Mutating a minibinder against RecX

The target is the regulatory protein RecX from Halorhodospira halophila. Its binding site is mostly helical, with a small nonpolar patch bordered by arginines and acidic side chains.

Target sequence: MSEAGAASEAVRDAALRLLARREHTRRELAQKLARRGHDPGYVHPVLEALAEEGLLDEGRFAEVFVRSRVERGQGPVRIAQELRQRGVADGVIDEVLEDAEVDWLAQARAVRERRFGAGVPADRREALRQAQFLQRRGFTADQVRAAAAAADEDDERGPYG

Starting binder, 63 residues: MSEKEEIKKEVKERYESMLKNGGSPENLFKILSALGKLHPEEKEIYEEFKEELKKEAEKYKKQ

Co-folded model of the target and the binder:
């Protein structure tokens, strides 16, 4: 076996074992393989072959990523930012977020309720505090505003009415 | 202890997570097949592991 053949097989083995643990982007795999001492001259052709085989797929990575982050209570702005940082193209990000069919306002409301309880914020100061939390979770301004709206001033019956 | 045992454990955990979240294990099975082609002496181990994962998935469906 040639020295080049052995190096290429070592890269492929390492990449496959990383992919068996979870989906990766090409950027992530290249970085991990470089940190493990693999030569970029072997890494890039191996990653290209894996992409052609469908074993490395940024659309599928993004799909899995979105599902996981929704489970963790993140909103679409933060999810898009993190996908972009991992090297996923904006067109793929937009498509995956749209195809996920998440009701982001319902998600924002659920995330708020899990953190602060089911009742609406009692006043404007509390509404602002909860809005800042939802903003950090990555919901849009409209989603935050709708999810963290304070109770009406004169609603004495509260949530029962 | 062995590298093979560590990868099997991690693959099993990933597979179980996919089933819980409604994901498809097809790509994971393709990865295991690719590892078996790269390491023919380990091919039967990966094929047996794929069958173990399929049996576990059937148990979830019967509940």
């Amino acid at each position: 076996m040639s020295e080049a053949g052995a190096a290429s097989e070592a890269v492929r083995d390492a990449a496959l074992r990383l992919l068996a643990r979870r989906e990766h982007t090409r950027r992530e795999l290249a970085q991990k393989l470089a940190r493990r001492g693999h030569d970029p001259g072997y890494v890039h052709p191996v990653l290209e072959a894996l992409a052609e085989e469908g074993l490395l797929d940024e659309g599928r990575f993004a799909e899995v990523f979105v599902r996981s982050r929704v489970e963790r209570g993140q909103g679409p702005v933060r999810i898009a930012q993190e996908l972009r940082q991992r090297g996923v193209a904006d067109g793929v990000i937009d498509e995956v977020l749209e195809d996920a069919e998440v009701d982001w306002l319902a998600q924002a409301r659920a995330v708020r309720e899990r953190r602060f309880g089911a009742g609406v914020p009692a006043d404007r100061r509390e509404a602002l505090r909860q809005a800042q939390f939802l903003q950090r979770r990555g919901f849009t301004a409209d989603q935050v505003r709708a999810a963290a709206a304070a109770a009406d001033e004169d609603d004495e019956r509260g949530p029962y009415g | 202890m062995s590298e093979k045992e560590e990868i099997k454990k991690e693959v099993k955990e990933r597979y179980e997570s996919m089933l819980k979240n409604g994901g498809s294990p097809e790509n994971l099975f393709k990865i295991l097949s690719a590892l078996g082609k790269l390491h023919p002496e380990e091919k039967e181990i990966y094929e047996e592991f794929k069958e173990e994962l399929k049996k576990e998935a059937e148990k979830y469906k019967k509940q």

The target's Leu16, Leu19 and Ala20 form the patch, and the binder approaches it mainly with its first two helices. All structures and outcomes here are computed predictions, and none comes from an experiment. Each variant is compared with the parent sequence, the best design up to that point.

What does K30W do to the binder's second helix, where Lys30 rests against the target's Leu55? The variant ranks worse and is dropped. Tryptophan only grazes Leu55, and the binder's Glu42 and Tyr46 lose their polar links to the target's Arg17. The bulky ring may shift the binder without adding useful packing.

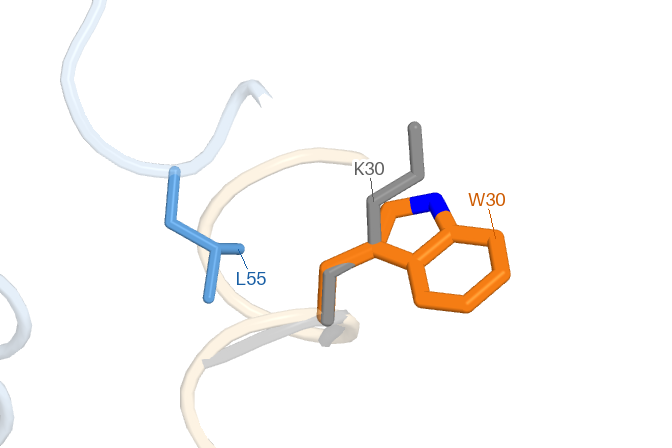
K30W is shown near the target's Leu55, with the old side chain gray, the new one orange and the target blue. Each close-up shows one of several predicted models, with close polar atoms joined by dashes; the text counts only contacts that most of the models share.

How does R14Q fare together with S24D? In the binder's first helix, Arg14 forms a salt bridge with the target's Glu23, hydrogen bonds to its backbone and lies against its Arg21 and Arg22. Ser24, in a binder loop, has no steady partner. The pair ranks slightly worse and is not kept. Gln14 still bonds to the target backbone, but the salt bridge is gone, and Asp24 only brushes the target's Arg60. Neither mutation's share is clear.

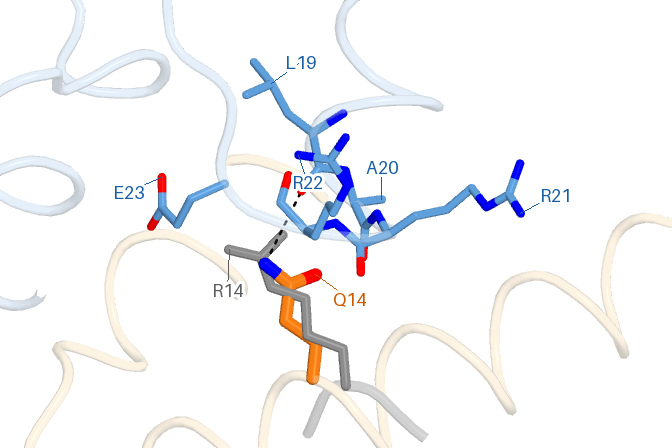
R14Q is shown with the target's Leu19, Ala20, Arg21, Arg22 and Glu23.

What follows from L35A and H39S, when the binder's Leu35 touches the target's Leu16 and its His39 hydrogen bonds to the target's Asp13? This variant ranks far worse, so the parent sequence stands. No reliable bound arrangement emerges. Shortening both side chains plausibly removes nonpolar packing and a polar anchor at once.

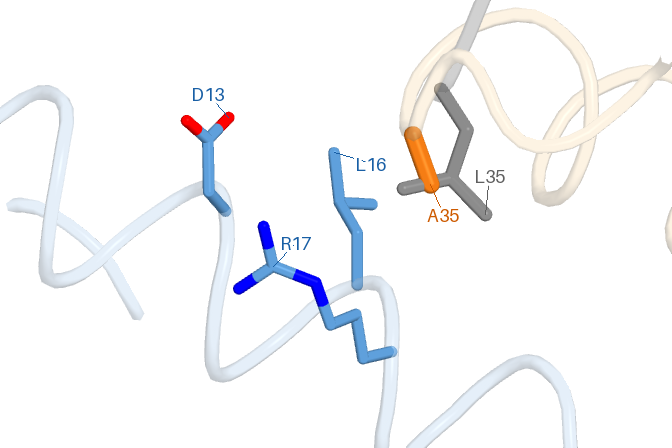
L35A is shown with the target's Asp13, Leu16 and Arg17.

What about L28F and L35F, at second-helix leucines that meet the target's Ala20 and Leu16, respectively? The variant ranks better and becomes the parent sequence. Phe28 stays on Ala20, Phe35 reaches the target's Arg17 as well as Leu16, and the binder's Ser17 gains a hydrogen bond to the backbone of the target's Arg21. The rings probably cover the patch more fully, though neither can be credited alone.

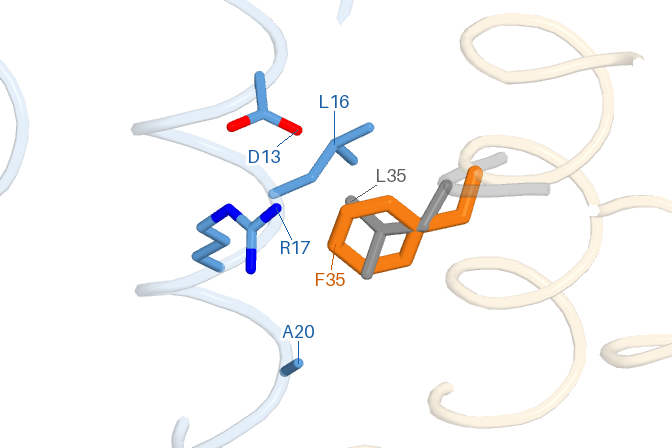
L35F is shown with the target's Asp13, Leu16, Arg17 and Ala20.

Where do S17D and L38N leave the design? The binder's Ser17 bonds to the target's Arg21 backbone, while its Leu38 lies across the target's Glu9, Arg12 and Asp13. The ranking is about the same, and neither mutation is kept. Asp17 forms a salt bridge with Arg21, whereas Asn38 hardly reaches Glu9, so a gain may be offsetting a loss.

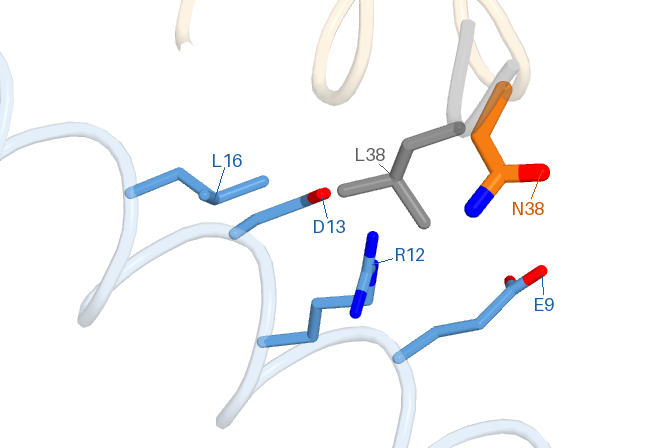
L38N is shown with the target's Glu9, Arg12, Asp13 and Leu16.

What happens with F28L and L38F, which replace the ring on the target's Ala20 and the leucine on its Glu9, Arg12 and Asp13? The result ranks far worse and is discarded. The binder cannot be placed with confidence. Losing the ring at position 28, crowding position 38, or both could be responsible.

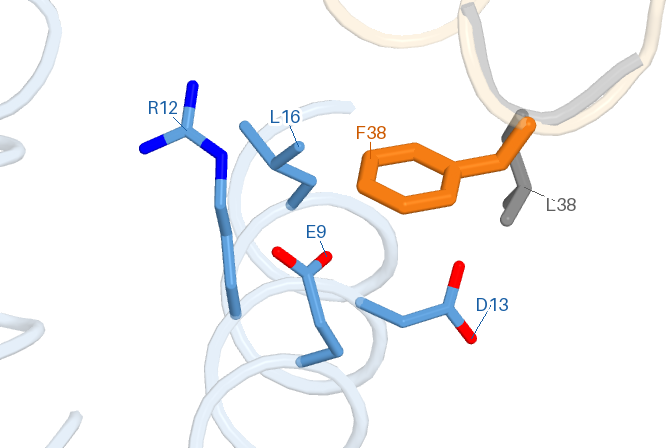
L38F is shown with the target's Glu9, Arg12, Asp13 and Leu16, with the old binder laid onto the new pose.

What does R14Q do alone? In the current parent sequence, the binder's Arg14 lies against the target's Ala20 and Arg21, close to the like charge of its Arg17. The variant ranks slightly better and is carried forward. Gln14 keeps the packing, and the binder's Glu10 gains a salt bridge with Arg17. Relief of repulsion is a likely reason. The earlier R14Q gave up a salt bridge with the target's Glu23, which this parent sequence already lacks.

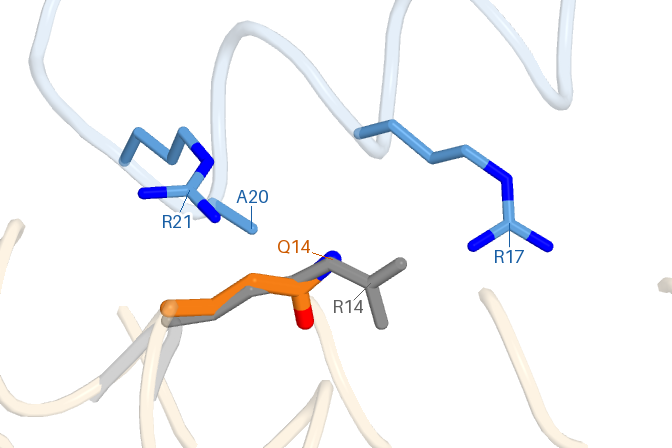
R14Q is shown with the target's Arg17, Ala20 and Arg21.

Do S24D and F29L matter, given that neither Ser24 nor Phe29 of the binder steadily touches the target? Together they rank slightly better, and both join the parent sequence. The new side chains also lack steady partners, although the binder's Asn27 gains a hydrogen bond to the target's Arg60. Direct contacts do not explain this small gain.

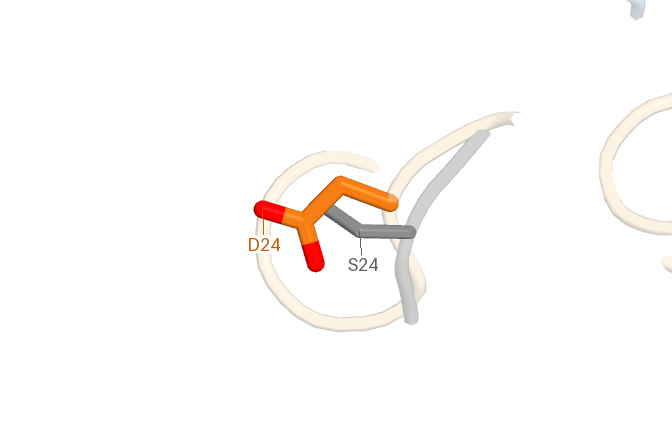
S24D is shown with no target residue close enough to draw.

How do the charged mutations M18E and L38K fare? The binder's Met18 shares a backbone-to-backbone hydrogen bond with the target's Arg21, and its Leu38 touches the target's Glu9, Arg12 and Asp13. The variant ranks far worse and is set aside. There is no dependable model of the complex to inspect. Burying new charges where nonpolar side chains sat may be costly.

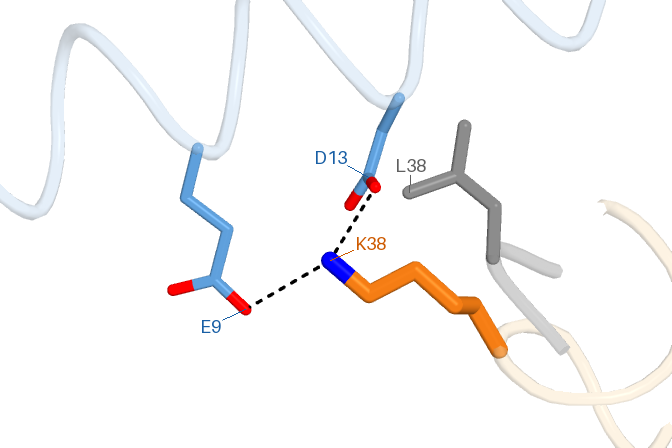
L38K is shown with the target's Glu9 and Asp13, with the old binder laid onto the new pose.

What comes of N21Q with L38R? The binder's Asn21 bonds to the backbone of the target's Arg21 and touches its Arg22, while Leu38 has the same charged neighbours as before. This pair ranks far worse, leaving the parent sequence unchanged. Gln21 loses the backbone bond. Arg38 forms salt bridges with the target's Glu9 and Asp13 but sits near its positive Arg12. Repulsion, the lost bond or both may outweigh the new pairings.

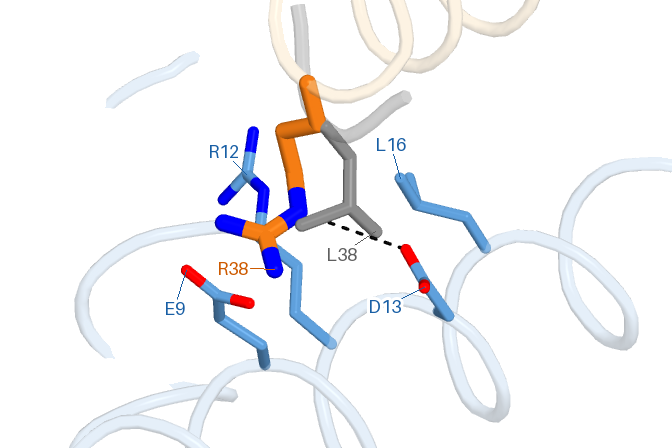
L38R is shown with the target's Glu9, Arg12, Asp13 and Leu16.

What is the effect of G22Y and A34W? Gly22, in a binder loop, hydrogen bonds through its backbone to the target's Arg67, and the binder's Ala34 sits on the target's Leu16. Ranking far worse, the variant is dropped. It yields no trustworthy binding geometry, perhaps because one or both positions lack room for a ring.

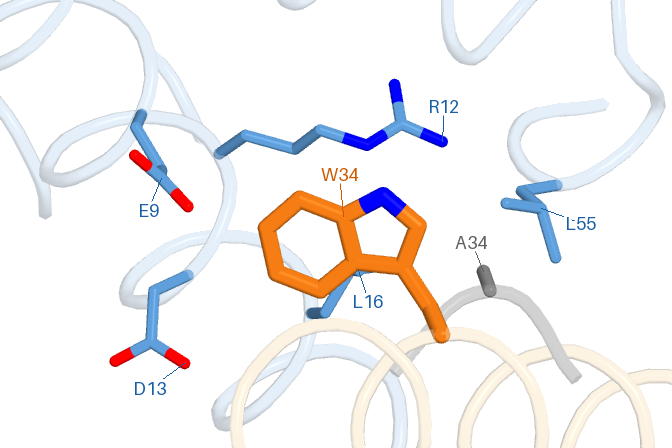
A34W is shown with the target's Glu9, Arg12, Asp13, Leu16 and Leu55.

Does M18F change things where the binder's Met18 pairs its backbone with that of the target's Arg21? The variant ranks about level with the parent sequence, so methionine stays. Phe18 keeps that bond and adds packing against the target's Ala20, Arg21 and Arg22, while the binder's Asn27 loses its hydrogen bond to the target's Arg60. Extra contact need not strengthen predicted binding.

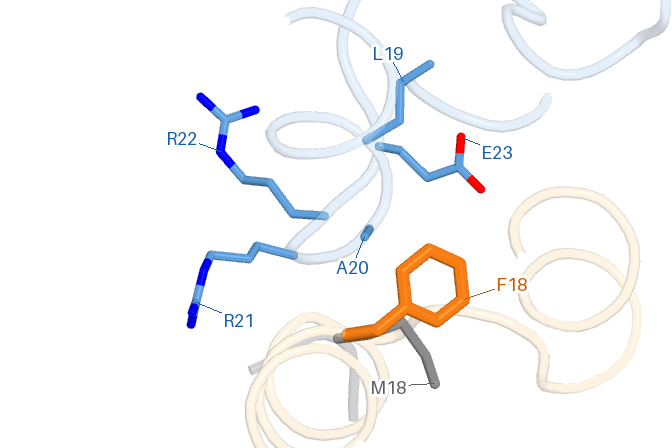
M18F is shown with the target's Leu19, Ala20, Arg21, Arg22 and Glu23.

How does G22I fare alone, replacing the glycine whose backbone bonds to the target's Arg67? It ranks worse and is not kept. Ile22 leans on the target's Arg67 and Ser68, but the hydrogen bond disappears. The loop may need a backbone shape that glycine adopts more easily than other residues.

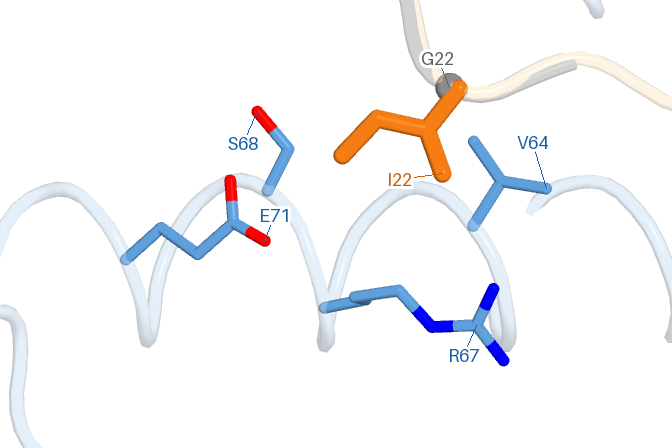
G22I is shown with the target's Val64, Arg67, Ser68 and Glu71.

What does F35W do where the binder's Phe35 covers the target's Leu16 and Arg17? The variant ranks worse, and phenylalanine remains. Trp35 also reaches the target's Ala20, but the binder's Asn27 leaves the target's Arg60 and bonds to its Glu23. The larger ring may nudge the second helix out of its preferred position.

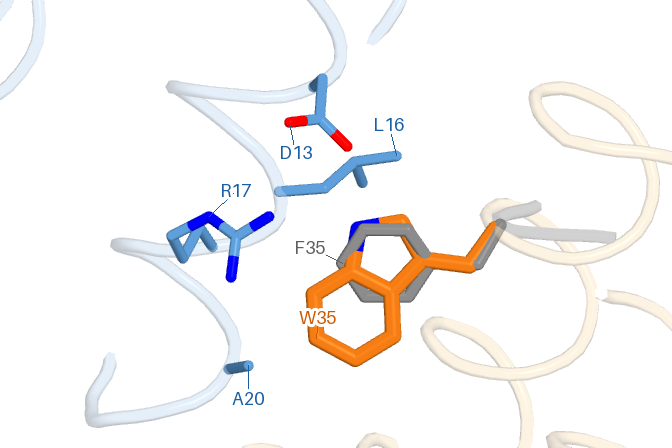
F35W is shown with the target's Asp13, Leu16, Arg17 and Ala20.

What results from G22W with L38I, changing the glycine bonded to the target's Arg67 and the leucine on its Glu9, Arg12 and Asp13? The combination ranks worse and is not adopted. Ile38 keeps those partners, while Trp22 retains the backbone bond and touches the target's Arg67, Ser68 and Glu71. The contacts do not explain the decline, though loop strain would fit every replacement of Gly22.

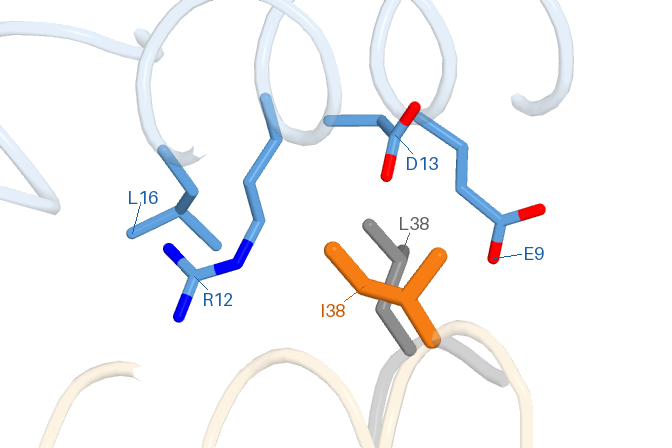
L38I is shown with the target's Glu9, Arg12, Asp13 and Leu16.

The best design overall carries R14Q, S24D, L28F, F29L and L35F. It ranks far better than the start, and its interface is predicted with confidence.

Final binder: MSEKEEIKKEVKEQYESMLKNGGDPENFLKILSAFGKLHPEEKEIYEEFKEELKKEAEKYKKQ

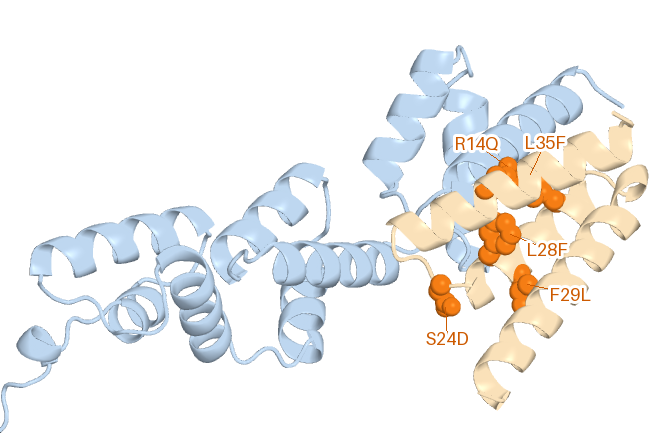
The final complex is shown with the target pale blue, the binder pale orange and the mutated side chains as orange spheres.

The predictions favor a binder whose second helix covers the target's Leu16, Leu19 and Ala20 with closely fitting nonpolar side chains: Phe28, Ile31, Ala34 and Phe35. The phenylalanines are supported as a pair, and tryptophan at position 35 appears too large. Nearby, the binder's Leu38 lies across charged target residues, its His39 bonds to the target's Asp13, and its Asn27 bonds to the target's Arg60.

On the first helix, the predictions favor neutral, polar side chains facing the target's arginines. Gln14 is slightly preferred once the phenylalanines are present, and the binder's Ser17 and Asn21, along with its Met18 backbone, bond to the backbone of the target's Arg21. The binder's acidic Glu10 complements the target's Arg17, and position 22 is best left as glycine.

The predictions argue against tryptophan at binder position 30. They also caution against a positive charge or ring at 38, bulk at 34, and shortening 35 and 39, although each of those warnings comes from paired mutations.